# Tuning an antibody Fv against ribosomal protein bL27

The target is large ribosomal subunit protein bL27 from Candidatus Roizmanbacteria.

Target sequence: MAHTKSQKAAKGNKDSQSKRLGIKLYGGETARAGNVIVRQRGMTFKSGVGTYLSKDYTLHAEVDGEVQYITKRGRKYVTVSTPK

Starting Fv, numbered sequentially along each chain: VH: EVQLQESGPSLVKPSQTLSLTCSVTGDSVDNDMWSWIRKFPGNKLEYMGYIFFGEFLAYHPSLKSRISITRDTSKNQHYLQLSSVTTEDTATYYCANGPLDYWGEGTLVTVSA VL: DIVLTQSPATLSVTPGDSVSLSCRASQSIGSKLHWYQQKSHESPRLLIKYATTRLSGIPSRFSGSGSGTDFTLSINSVETEDFGMYFCQQLYDESFTFGGGTKLEIK

All structures and binding effects here come from computer predictions, not measurements.

## Heavy CDR2 and the light-chain loops

What happens when the starting design, our initial reference, receives heavy D30H/F52I and light Y50S? Computed binding goes down. In the reference, heavy Phe52 rests against target Ile23, Tyr26, Phe45 and Tyr69, light Tyr50 covers target Gly28 and Glu29, and heavy Asp30 grazes target Lys76. The candidate cannot be placed reliably, but losing two broad rings plausibly costs packing.

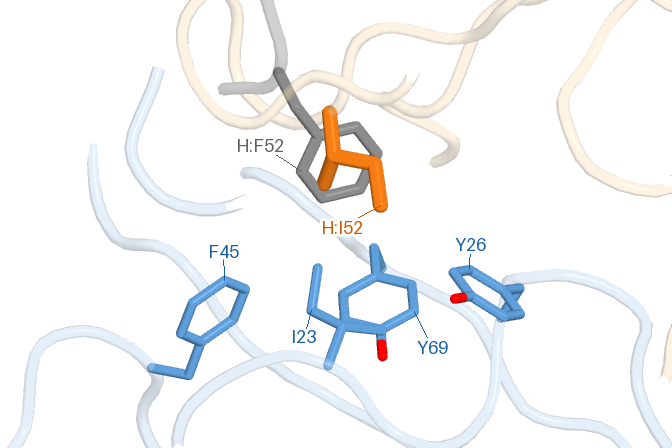
Heavy F52I beside target Ile23, Tyr26, Phe45 and Tyr69, with the old side chain gray, the new one orange and target residues blue. Here and below, any dashes link polar atoms that lie close in one sampled model; the text goes by what most predictions agree on, which may be fewer bonds.

How does light Y92N/S95P fare? It is predicted to be damaging. Neither original residue holds a lasting target contact, and the new binding mode is uncertain, so contacts do not explain the loss.

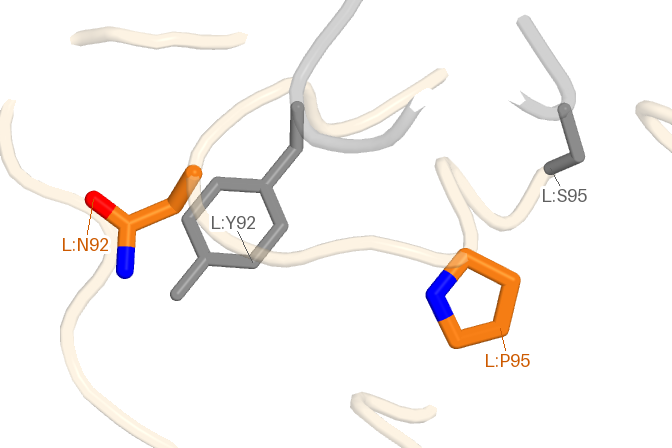
Light Y92N/S95P, with no target residue close enough to draw.

What about heavy D30N with light K32R/Y50V? Computed binding goes down sharply, and no dependable arrangement emerges. Light Lys32 normally forms a salt bridge with target Glu29. Arginine keeps the charge but alters its geometry, while valine removes the Tyr50 ring from the same edge. Either could matter, as could the lost heavy-chain charge.

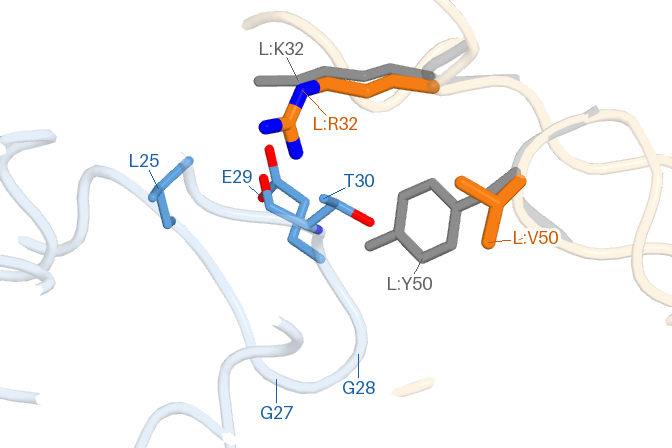
Light K32R/Y50V overlaid on the reference pose, near target Gly28 and Glu29.

What does light S95P do alone? It is predicted to be damaging. Neither serine nor proline engages the target steadily. Light Lys32 gains a hydrogen bond to the target Lys24 backbone, but heavy Tyr50 stops packing against target Tyr26. Proline's rigid backbone may disturb the neighboring loops.

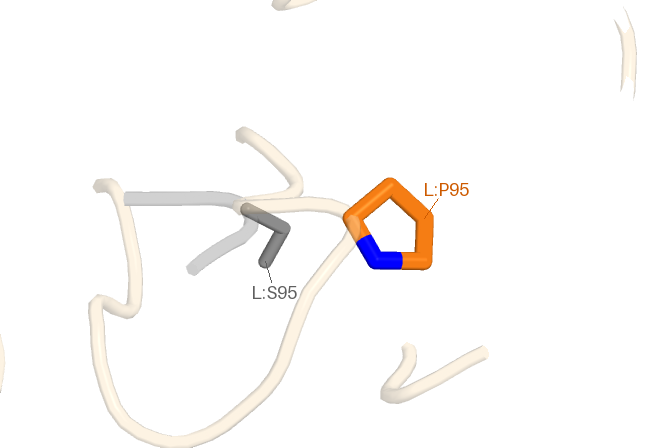
Light S95P, with no target residue within drawing range.

## The hydrophobic patch and the Glu29 edge

What follows from heavy F52W/F56H? Computed binding goes down steeply, leaving the placement unresolved. Heavy Phe56 ordinarily lies across target Gly22, Ile23, Val38, Thr44 and Phe45, next to Phe52. Histidine may be too polar for this largely hydrophobic patch, or tryptophan too bulky.

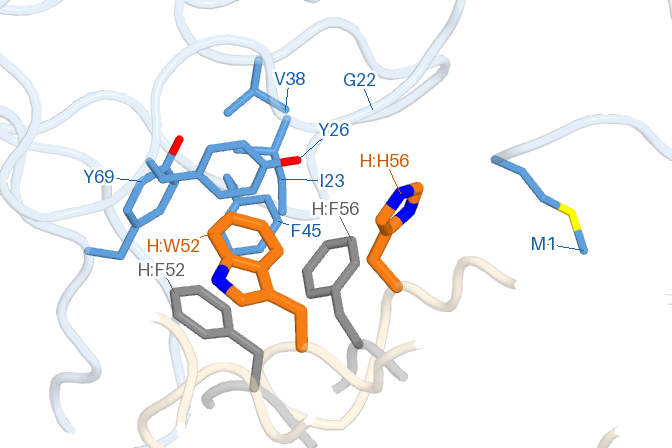
Heavy F52W/F56H among target Ile23, Tyr26, Val38, Phe45 and Tyr69.

How is heavy N31I/F52Y received? It is predicted to be very damaging. Isoleucine cannot make the side-chain hydrogen bond that heavy Asn31 offers target Thr71, and tyrosine adds a hydroxyl in hydrophobic surroundings. Without a trustworthy model, both explanations remain tentative.

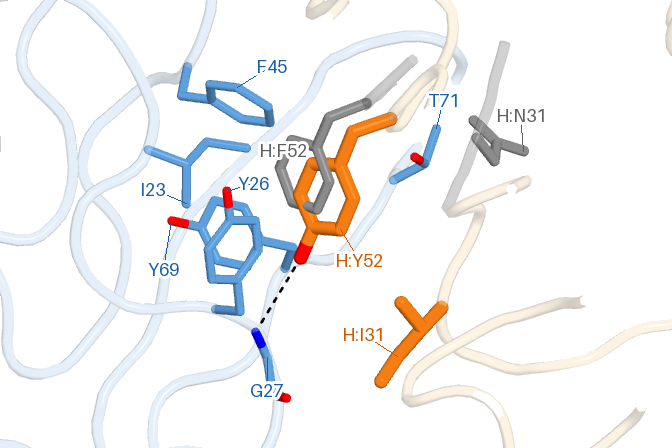
Heavy N31I/F52Y near target Tyr26, Phe45, Tyr69 and Thr71.

Where does light K32A/Y50N/F96I lead? Computed binding goes far down, with no settled orientation. The changes remove the charge and ring facing target Glu29, plus the light Phe96 ring against target Tyr26. The smaller replacements probably leave both areas poorly covered.

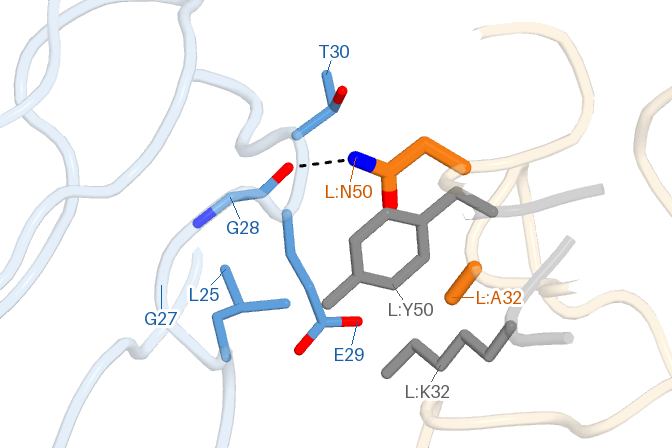
Light K32A/Y50N near target Gly27, Gly28 and Glu29.

What comes of heavy F52V/E55D with light F96I? The prediction is again strongly damaging, and the binding mode unclear. Both replaced rings contact target Tyr26 in the reference, while heavy Glu55 leans on target Thr44. The shorter side chains may fail to reach these partners.

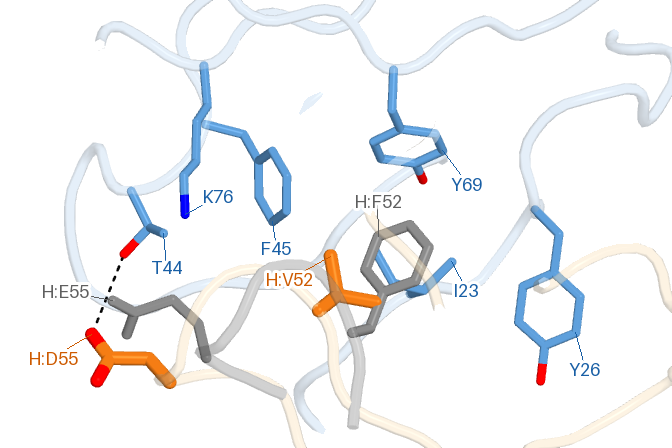
Heavy F52V/E55D near target Tyr26, Thr44, Phe45 and Lys76.

And heavy F56D with light K32F/Y50R? Computed binding goes down by a wide margin. The geometry is unreliable, but aspartate would put a charge on the hydrophobic patch, and phenylalanine cannot form a salt bridge with target Glu29. Any compensation from the arginine appears insufficient.

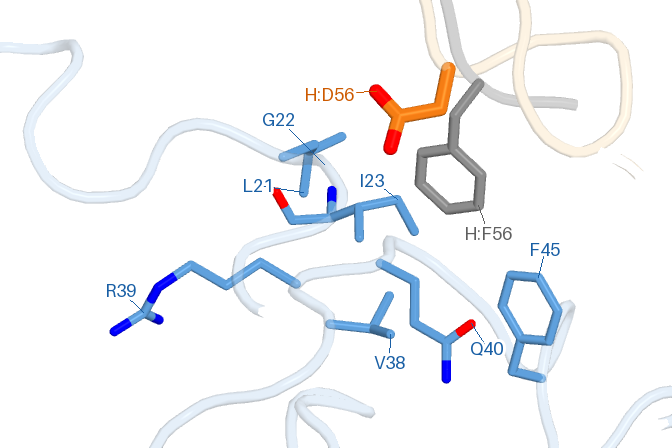
Heavy F56D overlaid on the reference pose, near target Ile23, Val38 and Phe45.

## Heavy CDR3

What is the effect of heavy P99V/D101A with light L55M? Computed binding goes up, and this candidate becomes the reference. Heavy Val99 brushes target Tyr26 and Gly27, where proline had no persistent contact. Heavy 101 and light 55 still lack steady partners, while light Lys32 gains the hydrogen bond to the target Lys24 backbone. Valine may add useful nonpolar surface, though this combination cannot assign credit.

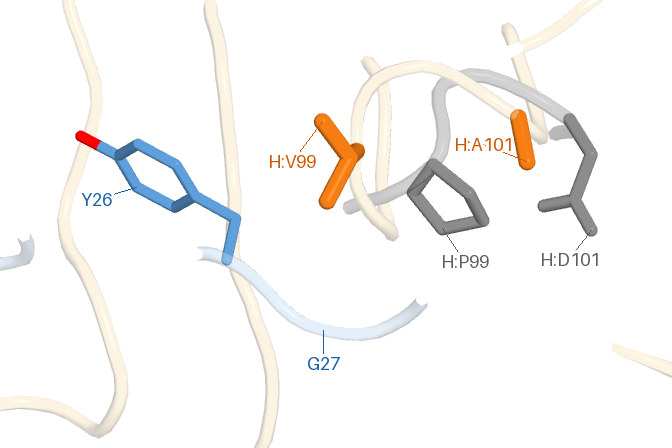
Heavy P99V/D101A near target Tyr26 and Gly27.

What does heavy L100F do on this background? It is predicted to be advantageous and joins the reference. Neither leucine nor phenylalanine contacts the target consistently. However, heavy Phe52 regains packing against target Tyr26, while light Lys32 loses its backbone hydrogen bond. The larger side chain may help indirectly by positioning the binding loops.

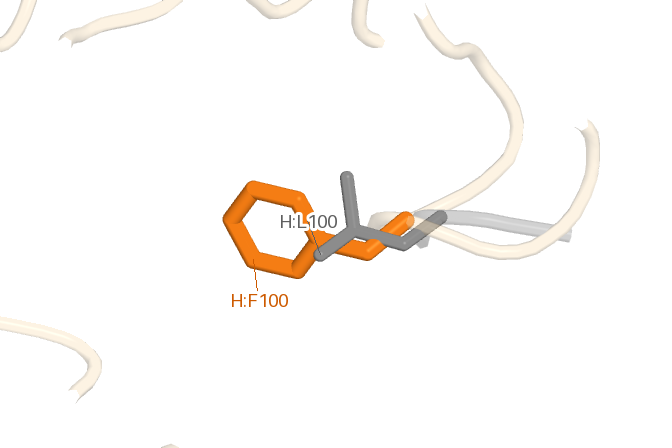
Heavy L100F with the old binder overlaid on the new pose and no target residue near enough to show.

What if heavy V99P restores the proline? Computed binding goes down sharply. Val99 now sits against target Tyr26, whereas proline only skims Tyr26 and Gly27. This single change shows that valine matters here, probably through packing or backbone shape. The hydrogen bond from light Lys32 to target Lys24 returns without rescuing the candidate.

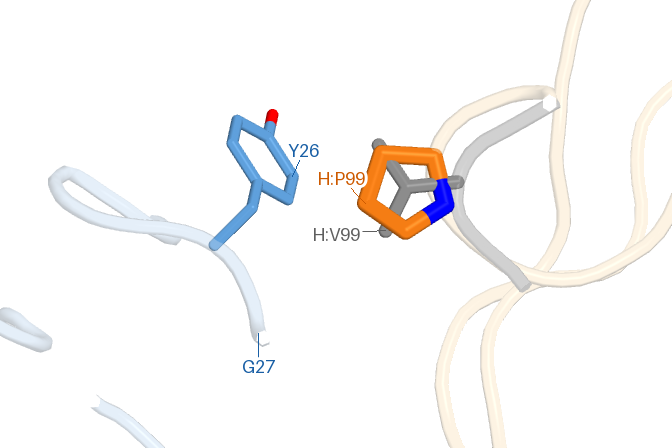
Heavy V99P beside target Tyr26 and Gly27.

## The loops around target Tyr26 and Lys76

How does heavy F52L/E55T compare? It is predicted to be severely damaging. Leucine keeps target Ile23 and Phe45 but loses Tyr26 and Tyr69. Threonine still meets target Thr44 but gives up the salt bridge that heavy Glu55 makes with target Lys76 in this reference. The backbone hydrogen bond from heavy Phe53 to Lys76 also disappears, as does the salt bridge between light Glu94 and target Arg20. These losses seem to outweigh a new hydrogen bond from light Tyr50 to the target Gly27 backbone.

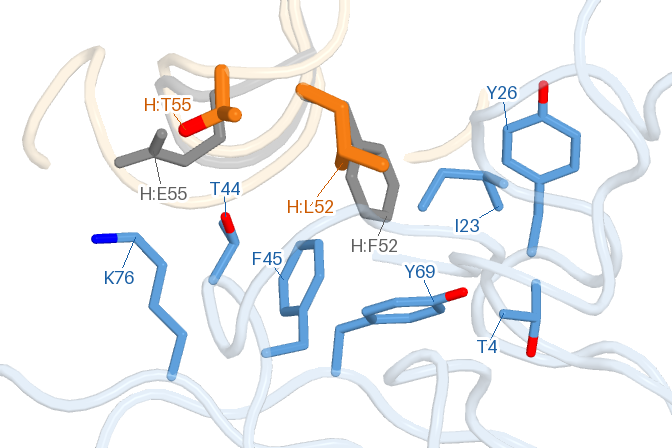
Heavy F52L/E55T near target Ile23, Tyr26, Thr44, Phe45, Tyr69 and Lys76.

What does light L33F/Y92K bring? Computed binding goes up, making this the reference. Neither position has a stable target contact before or after. The Fv shifts, and light Lys32 and Tyr50 gain hydrogen bonds to the backbones of target Lys24 and Gly27, respectively. Better seating of the light chain is plausible, although each bond has also appeared in a losing candidate.

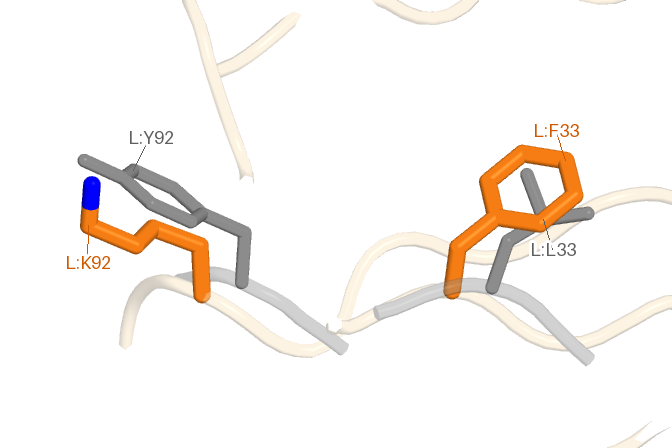
Light L33F/Y92K, with no target residue close enough to appear.

What results from heavy V99P/A101D? The pair is predicted to be damaging. Proline gives up target Tyr26 and only grazes Gly27, while heavy 101 remains without a steady partner. The Fv moves, and light Lys32 loses its packing on target Glu29 and light Tyr50 its bond to Gly27. This fits the earlier preference for valine, leaving aspartate's role unresolved.

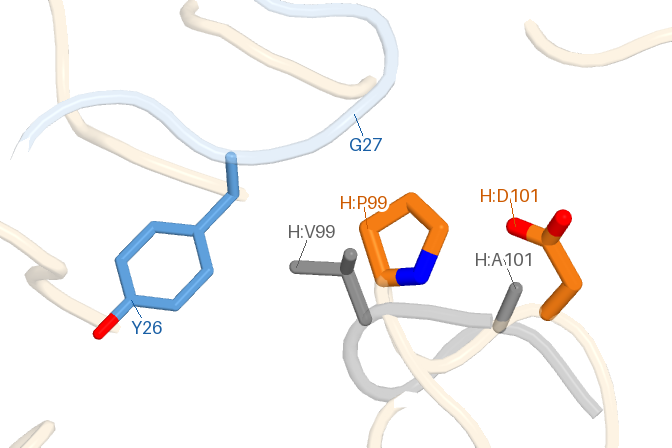
Heavy V99P/A101D near target Tyr26 and Gly27.

How does the complex respond to heavy N31T/F53E? Computed binding goes down steeply, and the Fv adopts a different orientation. Heavy Thr31 contacts target Lys76 in place of Asn31's bond to Thr71. Heavy Phe53 had rested on target Phe45, Tyr69 and Lys76. Glutamate instead lies against target Gln40 and Thr44, hydrogen bonding to Thr44 and the Arg41 and Gly42 backbones. These polar contacts appear a poor trade for aromatic packing.

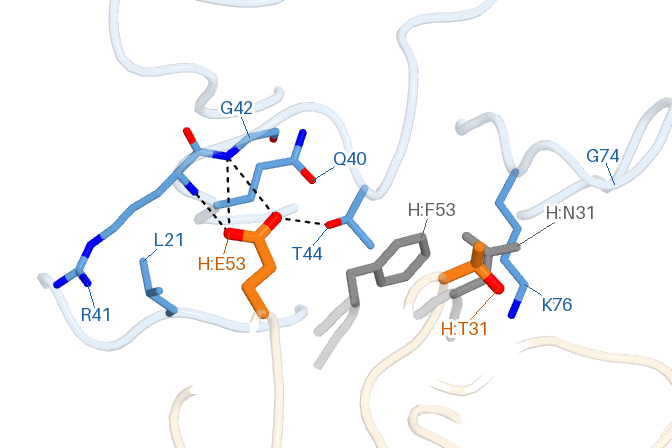
Heavy N31T/F53E near target Gln40, Arg41, Gly42, Thr44 and Lys76, with the old binder overlaid on the new pose.

What about heavy Y50H with light K32F/Y50F? The prediction is heavily damaging, with no credible placement. Heavy Tyr50 both packs against and hydrogen bonds to target Tyr26, which the shorter histidine may not manage. The light-chain phenylalanines lack the charge that pairs with target Glu29 and the groups that bond to the target backbone.

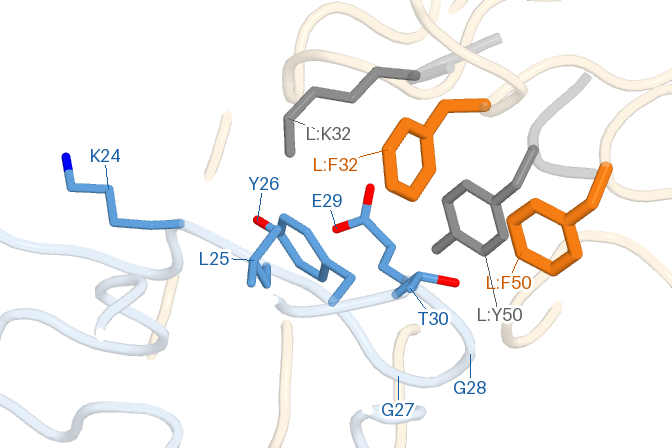
Light K32F/Y50F along target Lys24 through Thr30.

## What the target asks of a binder

The best design carries heavy P99V/L100F/D101A and light L33F/L55M/Y92K. Its computed binding is far better than the starting design's, and its interface is modelled with moderate confidence.

Final Fv: VH: EVQLQESGPSLVKPSQTLSLTCSVTGDSVDNDMWSWIRKFPGNKLEYMGYIFFGEFLAYHPSLKSRISITRDTSKNQHYLQLSSVTTEDTATYYCANGVFAYWGEGTLVTVSA VL: DIVLTQSPATLSVTPGDSVSLSCRASQSIGSKFHWYQQKSHESPRLLIKYATTRMSGIPSRFSGSGSGTDFTLSINSVETEDFGMYFCQQLKDESFTFGGGTKLEIK

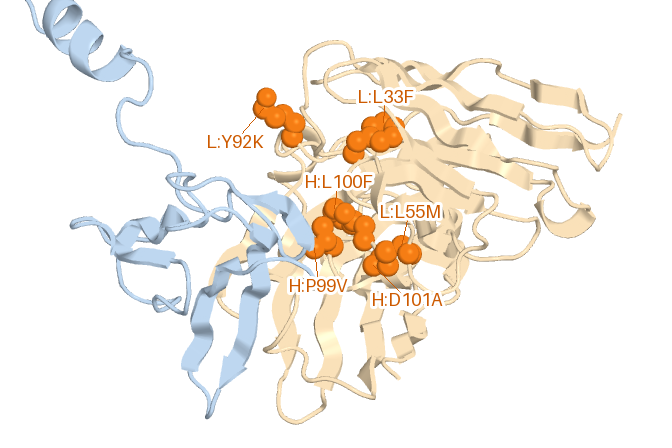
The final complex, with the target pale blue, the binder pale orange and side chains differing from the start as orange spheres.

The predictions favor enclosing target Tyr26 with nonpolar and aromatic side chains: heavy Met33, Tyr50, Phe52 and Val99, plus light Phe96. They favor phenylalanines at heavy 52, 53 and 56 across target Ile23, Val38, Phe45 and Tyr69. Around this core, they favor polar partners: heavy Asn31 for target Thr71, heavy Glu55 for Lys76, and light Lys32 and Tyr50 for the Glu29 edge and nearby backbone. Most of these positions were changed only in combination, and heavy Met33 never, so individual requirements remain inferred.

The predictions disfavor proline at heavy 99 or light 95, and combinations that replace the core rings or strip the edge of its charges and hydrogen bonds. They also favor attention to supporting positions, where heavy Phe100 and the light Phe33/Lys92 pair raise computed binding without steadily touching the target.